Biochemist: The target is a type II toxin-antitoxin system RelE/ParE family toxin from the Chryseobacterium group: MFKIRWMPEAEQEYYSTLEYWIEHNKSTEYSLKIMQEVERFEEILISNPHLGKTTNTELSVLKITMLNQFYIYYKVTQRTINIIAFKSTHEDHHKHGLGI

The starting binder is an antibody Fv, numbered sequentially along each chain: VH: EVQLVESGGGLVQPGGSLRLSCAASGFTYFLVLMNWVRQAPGKGLEWVGEILLITSSSTTHYAESVKGRFTISRDDSKNSLYLQMNSLKTEDTAVYYCARFVLVRVRSDRDQEPDDPWGQGTTVTVSS VL: DIVMTQTPLSLSVTPGQPASISCKSSQSFSNSYAIRFINWVLQKPGQSPQRLIYEVSNRASGVPDRFSGSGSGTDFTLKISRVEAEDVGVYYCMQHLGRLTFGQGTKLEIK

This is the structural model for those sequences.
């Protein structure tokens, strides 16, 4: 069975996104929706690790689009799915060392 | 590793005020839901109010029975939460607990037991 | 508010015999996310509440394997396979998907 590991940077990006939407909307409602979708994709990835689109062949980075607003970037190593980034679809990704 | 310690309870007359403290250690205030829960003598557990802690702000909600009289606040420099109780009534007599619930945990953290302890409680007696 | 209703409110059990406590919610916890907010808490005589079962069925650290939790939807159950004297106290089901709410409590005593 595959395990999921969130890298510290990805975890921080995800939690900061949740805080942003709570503050922006003055409500937890959208952040709860984000949390539910992340959990759903975590479960899907455990059963289908290569579901994502390859975004960097040399680094073996895969990407999932969530809610048409977020990217989850990950790598599969042995029996582990490593979540390496959580980004808005509107962010400039050229500045990151993800090779995406 | 999370520890919660309530203090500040005591005997007070009706109409009086008390401030309870919940000293927290072993976690940062980030996407954390803190609750005050009370238990009147011989009764069950009753929710009093909550504070949602995020990095730059907080929001609070209260039970109808205490709304307008009780206020929850935070002091990040002391890792403490407070319950300011005003216009106390005899029905406010109870043991008061603080309890933590993390709003979100990623899968790798959910494979472990949540670190959501109960405090030991502090007793408030409102009596003439 | 989500109402949590426990039955029975009192149990008297011979040591070594099983016990079962039911908790019904006024709202359905029908998806894998929602059920993770269902817990059982034990308050032993003279003590503060302590977590017994989290996320419907997971035993908290230090809880003996004679305790088990199960359920889905609106129906949740705590079972003790063999009651021991140290199990006396008041058992509460609770949820924190919405505002924190508790069942009425079930007082367990030794017969």
């Amino acid at each position: 069975m595959f395990k999921i590991r969130w890298m510290p940077e990805a975890e921080q990006e995800y939690y900061s996104t949740l805080e942003y939407w709570i503050e922006h909307n003055k409500s937890t409602e959208y952040s709860l929706k984000i949390m539910q979708e992340v959990e759903r994709f975590e479960e899907i990835l455990i059963s289908n690790p290569h579901l994502g689109k390859t975004t960097n062949t040399e680094l073996s980075v895969l990407k999932i689009t969530m809610l048409n607003q977020f990217y989850i970037y990950y790598k599969v190593t042995q029996r582990t799915i490593n979540i390496i980034a959580f980004k808005s679809t509107h962010e400039d990704h050229h500045k990151h060392g993800l090779g995406i | 590793e999370v520890q919660l310690v309530e203090s500040g309870g005591g005997l007070v007359q009706p109409g009086g005020s008390l401030r309870l403290s919940c000293a927290a250690s072993g976690f940062t205030y980030f996407l954390v839901l803190m609750n005050w829960v009370r238990q009147a003598p011989g009764k069950g557990l009753e929710w009093v109010g909550e504070i949602l802690l995020i990095t730059s702000s907080s929001t609070t909600h209260y039970a109808e029975s205490v709304k307008g009289r009780f206020t929850i606040s935070r002091d990040d420099s002391k890792n403490s939460l407070y319950l300011q109780m005003n216009s106390l009534k005899t029905e406010d007599t109870a043991v008061y607990y603080c309890a933590r619930f993390v709003l979100v945990r990623v899968r790798s953290d959910r494979d472990q037991e949540p670190d959501d302890p109960w405090g030991q409680g502090t007793t408030v007696t409102v009596s003439s | 508010d989500i109402v949590m209703t426990q039955t029975p409110l009192s149990l008297s059990v011979t040591p070594g015999q099983p016990a079962s406590i039911s908790c019904k919610s006024s709202q359905s916890f029908s998806n894998s996310y929602a059920i993770r907010f269902i817990n059982w808490v034990l308050q032993k005589p003279g003590q503060s509440p302590q977590r017994l079962i989290y996320e419907v069925s997971n035993r908290a650290s230090g809880v003996p394997d004679r305790f088990s939790g199960s359920g889905s939807g609106t129906d949740f159950t705590l079972k003790i396979s063999r009651v021991e004297a140290e199990d006396v106290g008041v058992y509460y089901c609770m949820q924190h998907l919405g505002r924190l709410t508790f069942g009425q409590g079930t007082k367990l005593e030794i017969k």

Where do they meet?

Structural biologist: Mostly on the target's helices, where Tyr14, Tyr15, Leu18, Ile22, Leu32 and Met35 offer nonpolar surface among acidic residues such as Glu19, Glu39 and Glu42. I label antibody residues heavy-chain or light-chain; the rest are the target's. Every structure and binding outcome here is predicted rather than measured.

Biochemist: How does heavy-chain Arg105→Tyr + Arg110→His fare?

Structural biologist: Heavy-chain Arg105 only grazes Tyr15, while heavy-chain Arg110 forms salt bridges with Glu39 and Glu42. The candidate is inferior by the score to the starting design, our incumbent. It cannot be placed reliably on the target. Losing positive charge beside the glutamates may matter, but neither mutation is isolated.

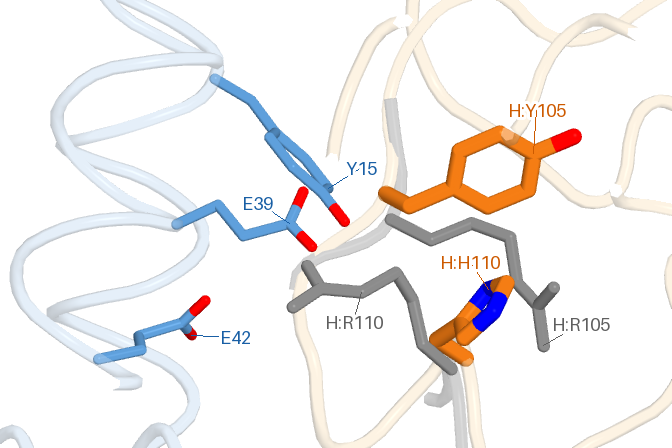
Heavy-chain Arg105→Tyr + Arg110→His, with old side chains gray, new ones orange, and target Tyr15, Glu39 and Glu42 blue. Dashes in these pictures mark polar contacts in a single prediction; the text goes by what most predictions agree on, which may be fewer bonds.

Biochemist: And heavy-chain Leu31→His + Leu103→Tyr?

Structural biologist: Heavy-chain Leu31, in CDR-H1, lies against Tyr15, Leu18 and Glu19; heavy-chain Leu103, in CDR-H3, meets Met35. This is a predicted loss. The modelled arrangement is too uncertain to assign contacts, though more polar rings may fit these patches poorly.

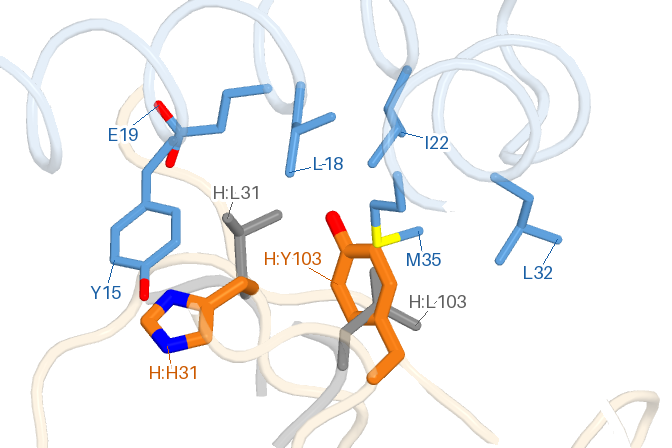
Heavy-chain Leu31→His + Leu103→Tyr, with target Tyr15, Leu18, Glu19 and Met35.

Biochemist: What about heavy-chain Thr59→Val?

Structural biologist: That CDR-H2 threonine has no consistent partner on the target. The candidate comes out about level, so the incumbent stays. Valine reaches Lys26 in a target loop, apparently too little to matter alone.

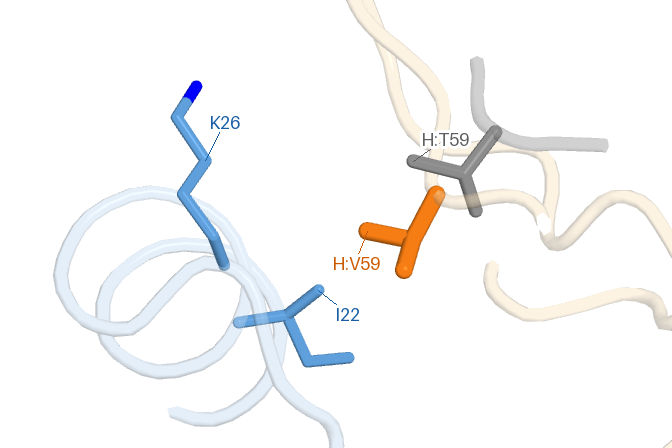
Heavy-chain Thr59→Val, with target Ile22 and Lys26.

Biochemist: What does heavy-chain Leu31→Ser do?

Structural biologist: It replaces the leucine covering Tyr15, Leu18 and Glu19, and is inferior by the score. No dependable docking emerges. Serine is probably too small and polar to fill that space.

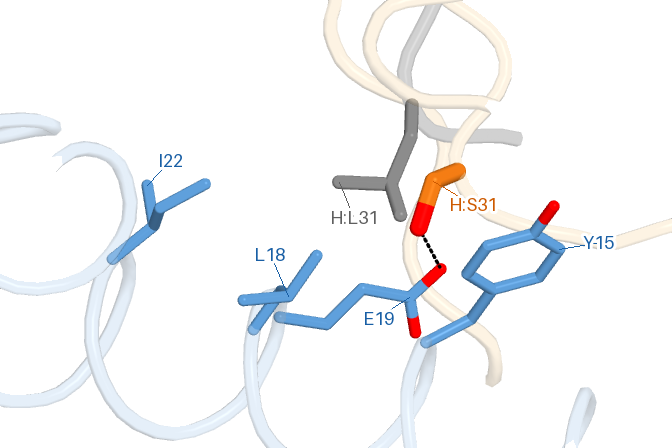
Heavy-chain Leu31→Ser, with target Tyr15, Leu18, Glu19 and Ile22.

Biochemist: And next door, heavy-chain Phe30→Arg?

Structural biologist: The phenylalanine rests on Tyr15 and Glu19. The mutation brings a predicted gain, and this candidate becomes the incumbent. Arginine keeps both contacts, hydrogen-bonds to Gln12 and Ser16, and forms a salt bridge with Glu19. Its long stem plausibly supplies the packing while its charged tip satisfies polar neighbours that a phenyl ring cannot.

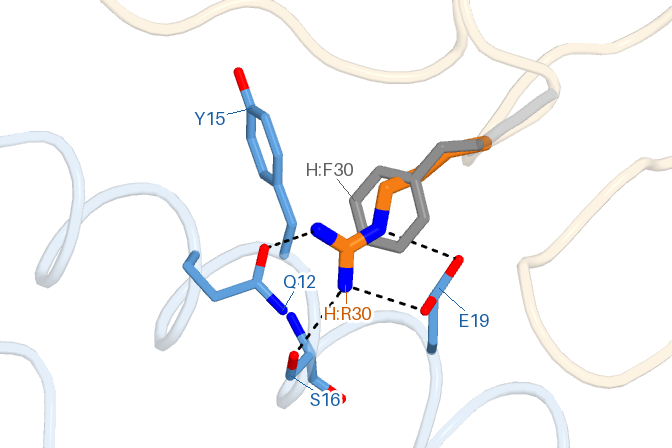
Heavy-chain Phe30→Arg, with target Gln12, Tyr15, Ser16 and Glu19.

Biochemist: How about light-chain Tyr33→Phe + Arg36→Lys?

Structural biologist: Both sit in CDR-L1, the tyrosine against Met35, Gln36 and Glu39, the arginine salt-bridged to Glu39. The score hardly moves, and neither is kept. Phenylalanine adds Leu32 and lysine preserves the bridge, while heavy-chain Arg107 stops packing against Glu42. These small shifts may cancel.

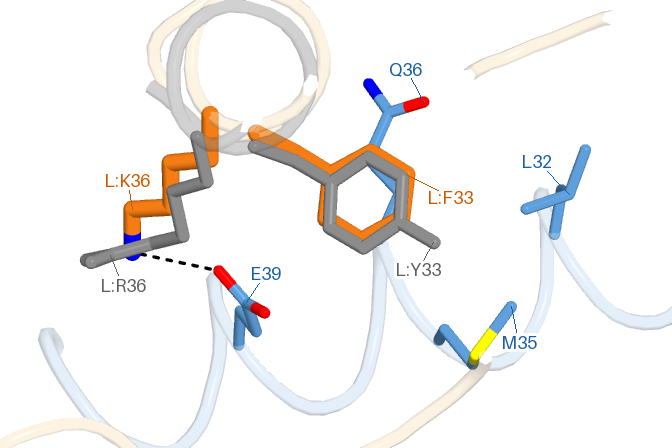
Light-chain Tyr33→Phe + Arg36→Lys, with target Leu32, Met35, Gln36 and Glu39.

Biochemist: What of heavy-chain Thr59→Val + light-chain Tyr33→Phe?

Structural biologist: The threonine still lacks a stable contact, and the tyrosine lies along Met35, Gln36 and Glu39. This pair is superior by the score, and both carry forward. Valine meets Lys26, and phenylalanine adds Leu32 to the ring's contacts. Elsewhere, heavy-chain Ile54 gains Glu23 and light-chain Leu97 gains Leu32. Modest packing additions may accumulate, but I cannot credit either mutation alone.

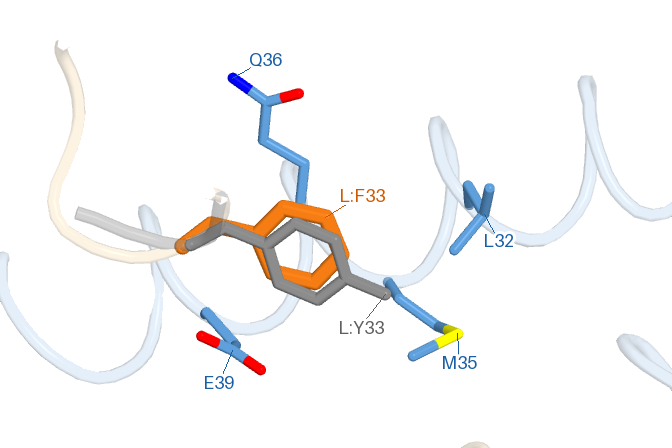
Light-chain Tyr33→Phe, with target Leu32, Met35, Gln36 and Glu39.

Biochemist: And heavy-chain Leu31→Met?

Structural biologist: Leucine touches Tyr15, Leu18 and Glu19 in the incumbent. Replacing it gives a predicted loss. Methionine retains Leu18 and Glu19 but trades Tyr15 for Ile22, suggesting that leucine's branched shape matters as well as its hydrophobicity.

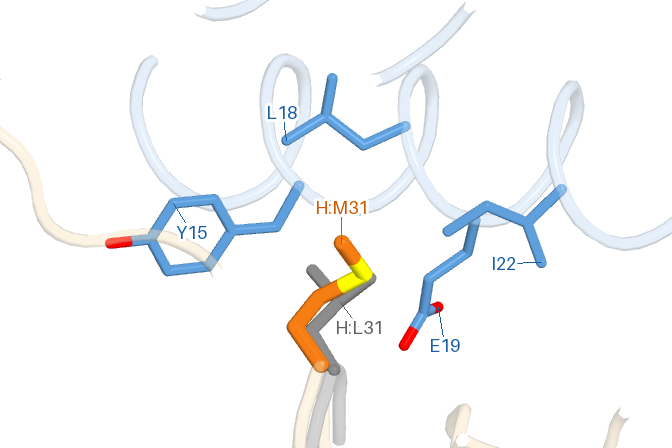
Heavy-chain Leu31→Met, with target Tyr15, Leu18, Glu19 and Ile22.

Biochemist: What happens with heavy-chain Leu52→Trp + light-chain Phe33→Met?

Structural biologist: The CDR-H2 leucine sits on Ile22, and the phenylalanine spans Leu32, Met35, Gln36 and Glu39. The predicted loss is large. Tryptophan meets Thr28 instead of Ile22, and methionine keeps only Gln36 and Glu39. Both positions give up hydrophobic partners, so either could be responsible.

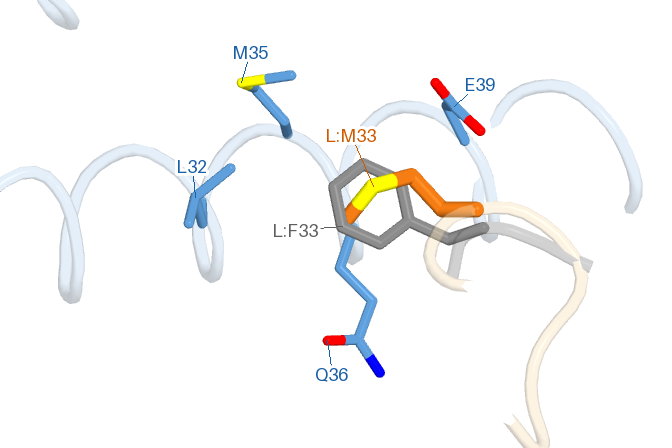
Light-chain Phe33→Met, with target Leu32, Met35, Gln36 and Glu39.

Biochemist: What about heavy-chain Leu31→His by itself?

Structural biologist: Again the leucine starts against Tyr15, Leu18 and Glu19. This candidate is far inferior by the score. Histidine hydrogen-bonds to Glu19 but leaves Leu18, and neighbouring heavy-chain Arg30 loses its Tyr15 packing and its bonds to Gln12 and Ser16. The new polar bond seems a poor exchange for that disruption.

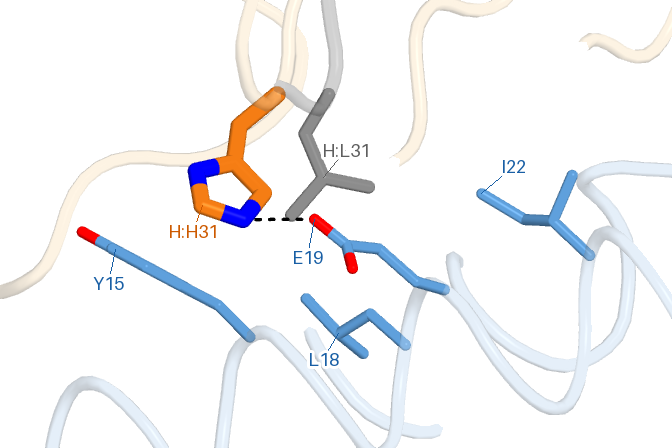
Heavy-chain Leu31→His, with target Tyr15, Leu18, Glu19 and Ile22.

Biochemist: And heavy-chain Thr55→Tyr + Arg110→Lys?

Structural biologist: The CDR-H2 threonine hydrogen-bonds to Glu19 through both backbone and side chain; the CDR-H3 arginine bridges Glu39 and Glu42. The result is a predicted loss. Tyrosine retains only the backbone bond, and lysine finds no lasting partner. Positive charge alone may not replace arginine's reach and forked tip, though the missing threonine bond could also contribute.

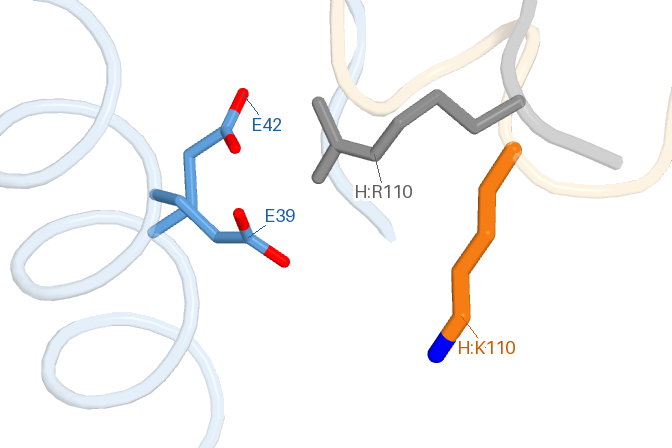
Heavy-chain Arg110→Lys, with target Glu39 and Glu42.

Biochemist: How does heavy-chain Val106→Leu + Arg107→Pro compare?

Structural biologist: In CDR-H3, the valine nestles among Trp6, Glu11, Tyr14 and Tyr15, with a backbone hydrogen bond to Tyr15. The arginine touches Ile4, makes a backbone bond to Glu42 and pairs with Glu43. By the score, the candidate is inferior. Leucine retains only packing against Glu11 and Tyr15, while proline lies against Trp6, Glu11 and Tyr14. Contacts of heavy-chain Arg30 and heavy-chain Leu103 also change, so the loop probably settles differently, perhaps through added bulk or proline's constrained backbone.

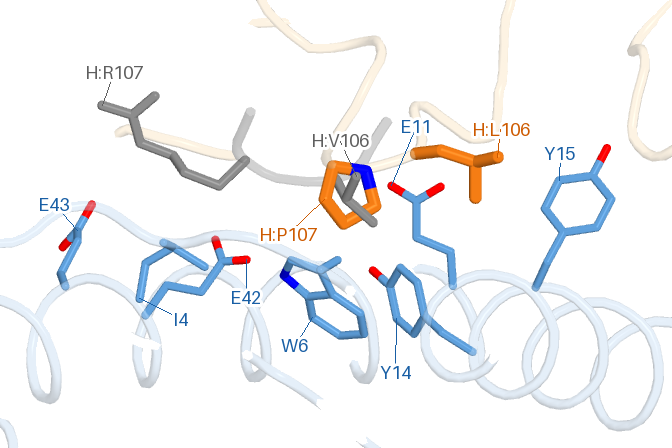
Heavy-chain Val106→Leu + Arg107→Pro, with target Ile4, Trp6, Glu11, Tyr14, Tyr15, Glu42 and Glu43.

Biochemist: What about heavy-chain Leu52→Ile?

Structural biologist: The leucine contacts Ile22. Its isomer is superior by the score, giving a new incumbent. Isoleucine holds Ile22 and adds Thr28, while heavy-chain His61, in the framework, gains a hydrogen bond to the Lys26 backbone. Branching nearer the backbone may let it reach Thr28 without surrendering Ile22 as tryptophan does.

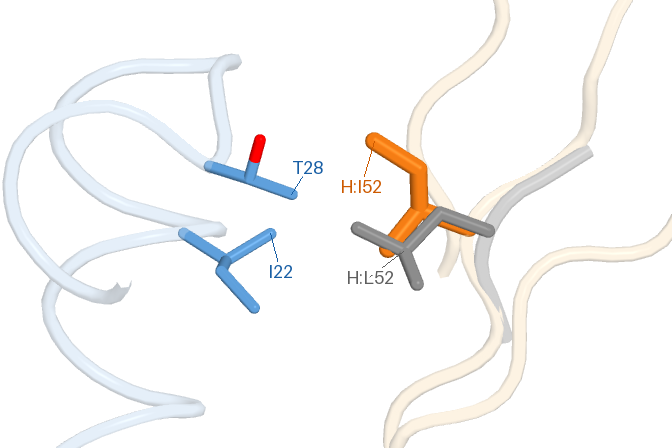
Heavy-chain Leu52→Ile, with target Ile22 and Thr28.

Biochemist: And heavy-chain Leu103→Asp + light-chain Arg36→Gln?

Structural biologist: The leucine leans on Met35, and the arginine pairs with Glu39. A large predicted loss follows. Aspartate makes no persistent contact, and glutamine offers Glu39 only a hydrogen bond. Heavy-chain Arg107 gains Ile46, but heavy-chain Ile54 loses Ile22 and heavy-chain Val106 loses its backbone bond to Tyr15. Shedding hydrophobic contact while growing more negative probably suits this acidic face badly, though the mutations' shares are unknown.

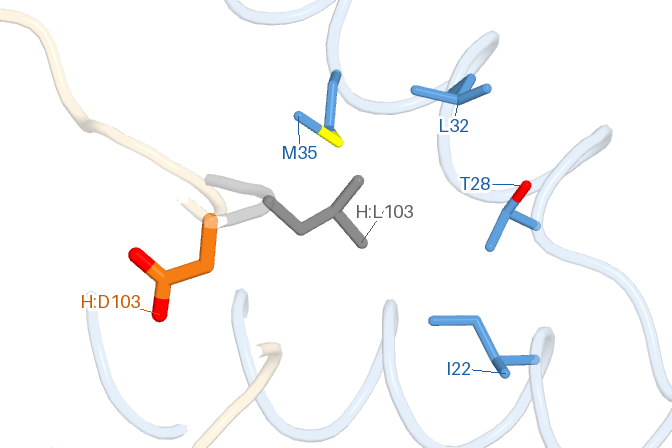
Heavy-chain Leu103→Asp, with target Ile22, Thr28, Leu32 and Met35.

Biochemist: What does heavy-chain Val104→Ala do?

Structural biologist: This CDR-H3 valine touches Tyr14, Tyr15, Leu18 and Met35. The candidate roughly ties with the incumbent, which stays. Alanine keeps only Met35, so the contacts do not explain the tolerance.

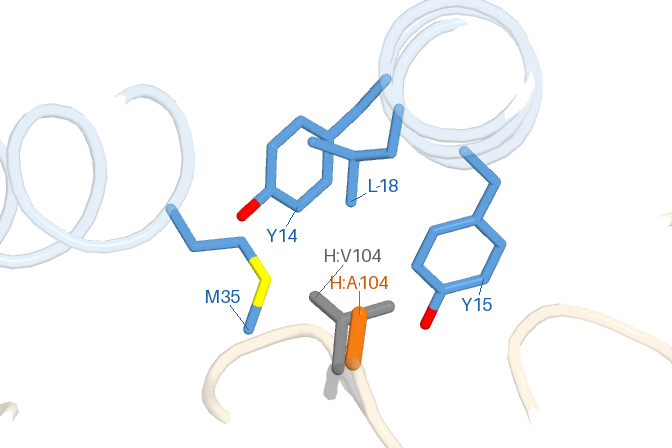
Heavy-chain Val104→Ala, with target Tyr14, Tyr15, Leu18 and Met35.

Biochemist: And heavy-chain Leu103→Ile + Arg107→Tyr?

Structural biologist: The leucine meets Met35; the arginine engages Ile4, Glu42 and Glu43. The score is essentially unchanged, and neither mutation is adopted. Isoleucine merely brushes Thr28 and Met35, tyrosine lies against Ile4, Glu42 and Ile46, and heavy-chain Val106 loses its backbone bond to Tyr15. Aromatic packing may offset the lost polar interactions.

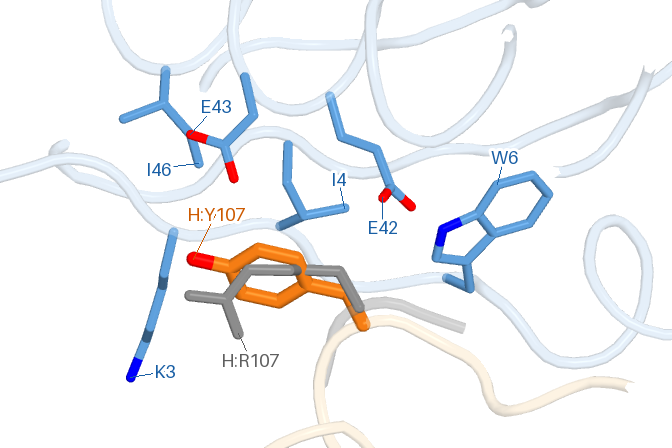
Heavy-chain Arg107→Tyr, with target Ile4, Glu42, Glu43 and Ile46.

Biochemist: Which candidate ranks highest overall?

Structural biologist: The one carrying heavy-chain Phe30→Arg + Leu52→Ile + Thr59→Val and light-chain Tyr33→Phe. It is far superior to the start by the score, and its interface is predicted with confidence.

Its sequence is: VH: EVQLVESGGGLVQPGGSLRLSCAASGFTYRLVLMNWVRQAPGKGLEWVGEIILITSSSVTHYAESVKGRFTISRDDSKNSLYLQMNSLKTEDTAVYYCARFVLVRVRSDRDQEPDDPWGQGTTVTVSS VL: DIVMTQTPLSLSVTPGQPASISCKSSQSFSNSFAIRFINWVLQKPGQSPQRLIYEVSNRASGVPDRFSGSGSGTDFTLKISRVEAEDVGVYYCMQHLGRLTFGQGTKLEIK

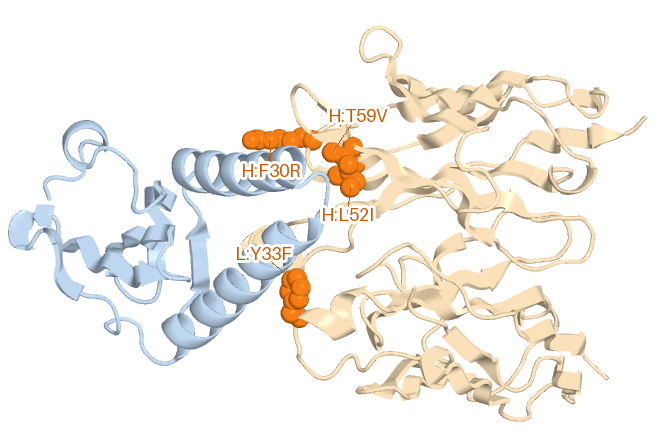
The final complex, with the target pale blue, the binder pale orange, and side chains that differ from the start as orange spheres.

Biochemist: So what does this target want from a binder?

Structural biologist: The predictions favor closely fitted nonpolar side chains along the helices: heavy-chain Leu31 on Tyr15 and Leu18, heavy-chain Ile52 on Ile22 and Thr28, and, on evidence from paired mutations, heavy-chain Val106 by Trp6 and Tyr14, heavy-chain Leu103 on Met35, heavy-chain Val59 by Lys26 and light-chain Phe33 across Leu32 and Met35.

Around these, they favor partners for the glutamates, most clearly heavy-chain Arg30 at Glu19. The best candidate also keeps heavy-chain Thr55 bonded there, heavy-chain Arg110 at Glu39 and Glu42, and light-chain Arg36 at Glu39. There appears to be room for alanine at heavy-chain 104 and, within the pairs tried, tyrosine at heavy-chain 107 or lysine at light-chain 36.

They disfavor polar or unbranched replacements for heavy-chain Leu31, and combinations that abandon Ile22 and Met35, break the salt bridges to Glu39, or bring aspartate or proline into the contacting stretch of CDR-H3.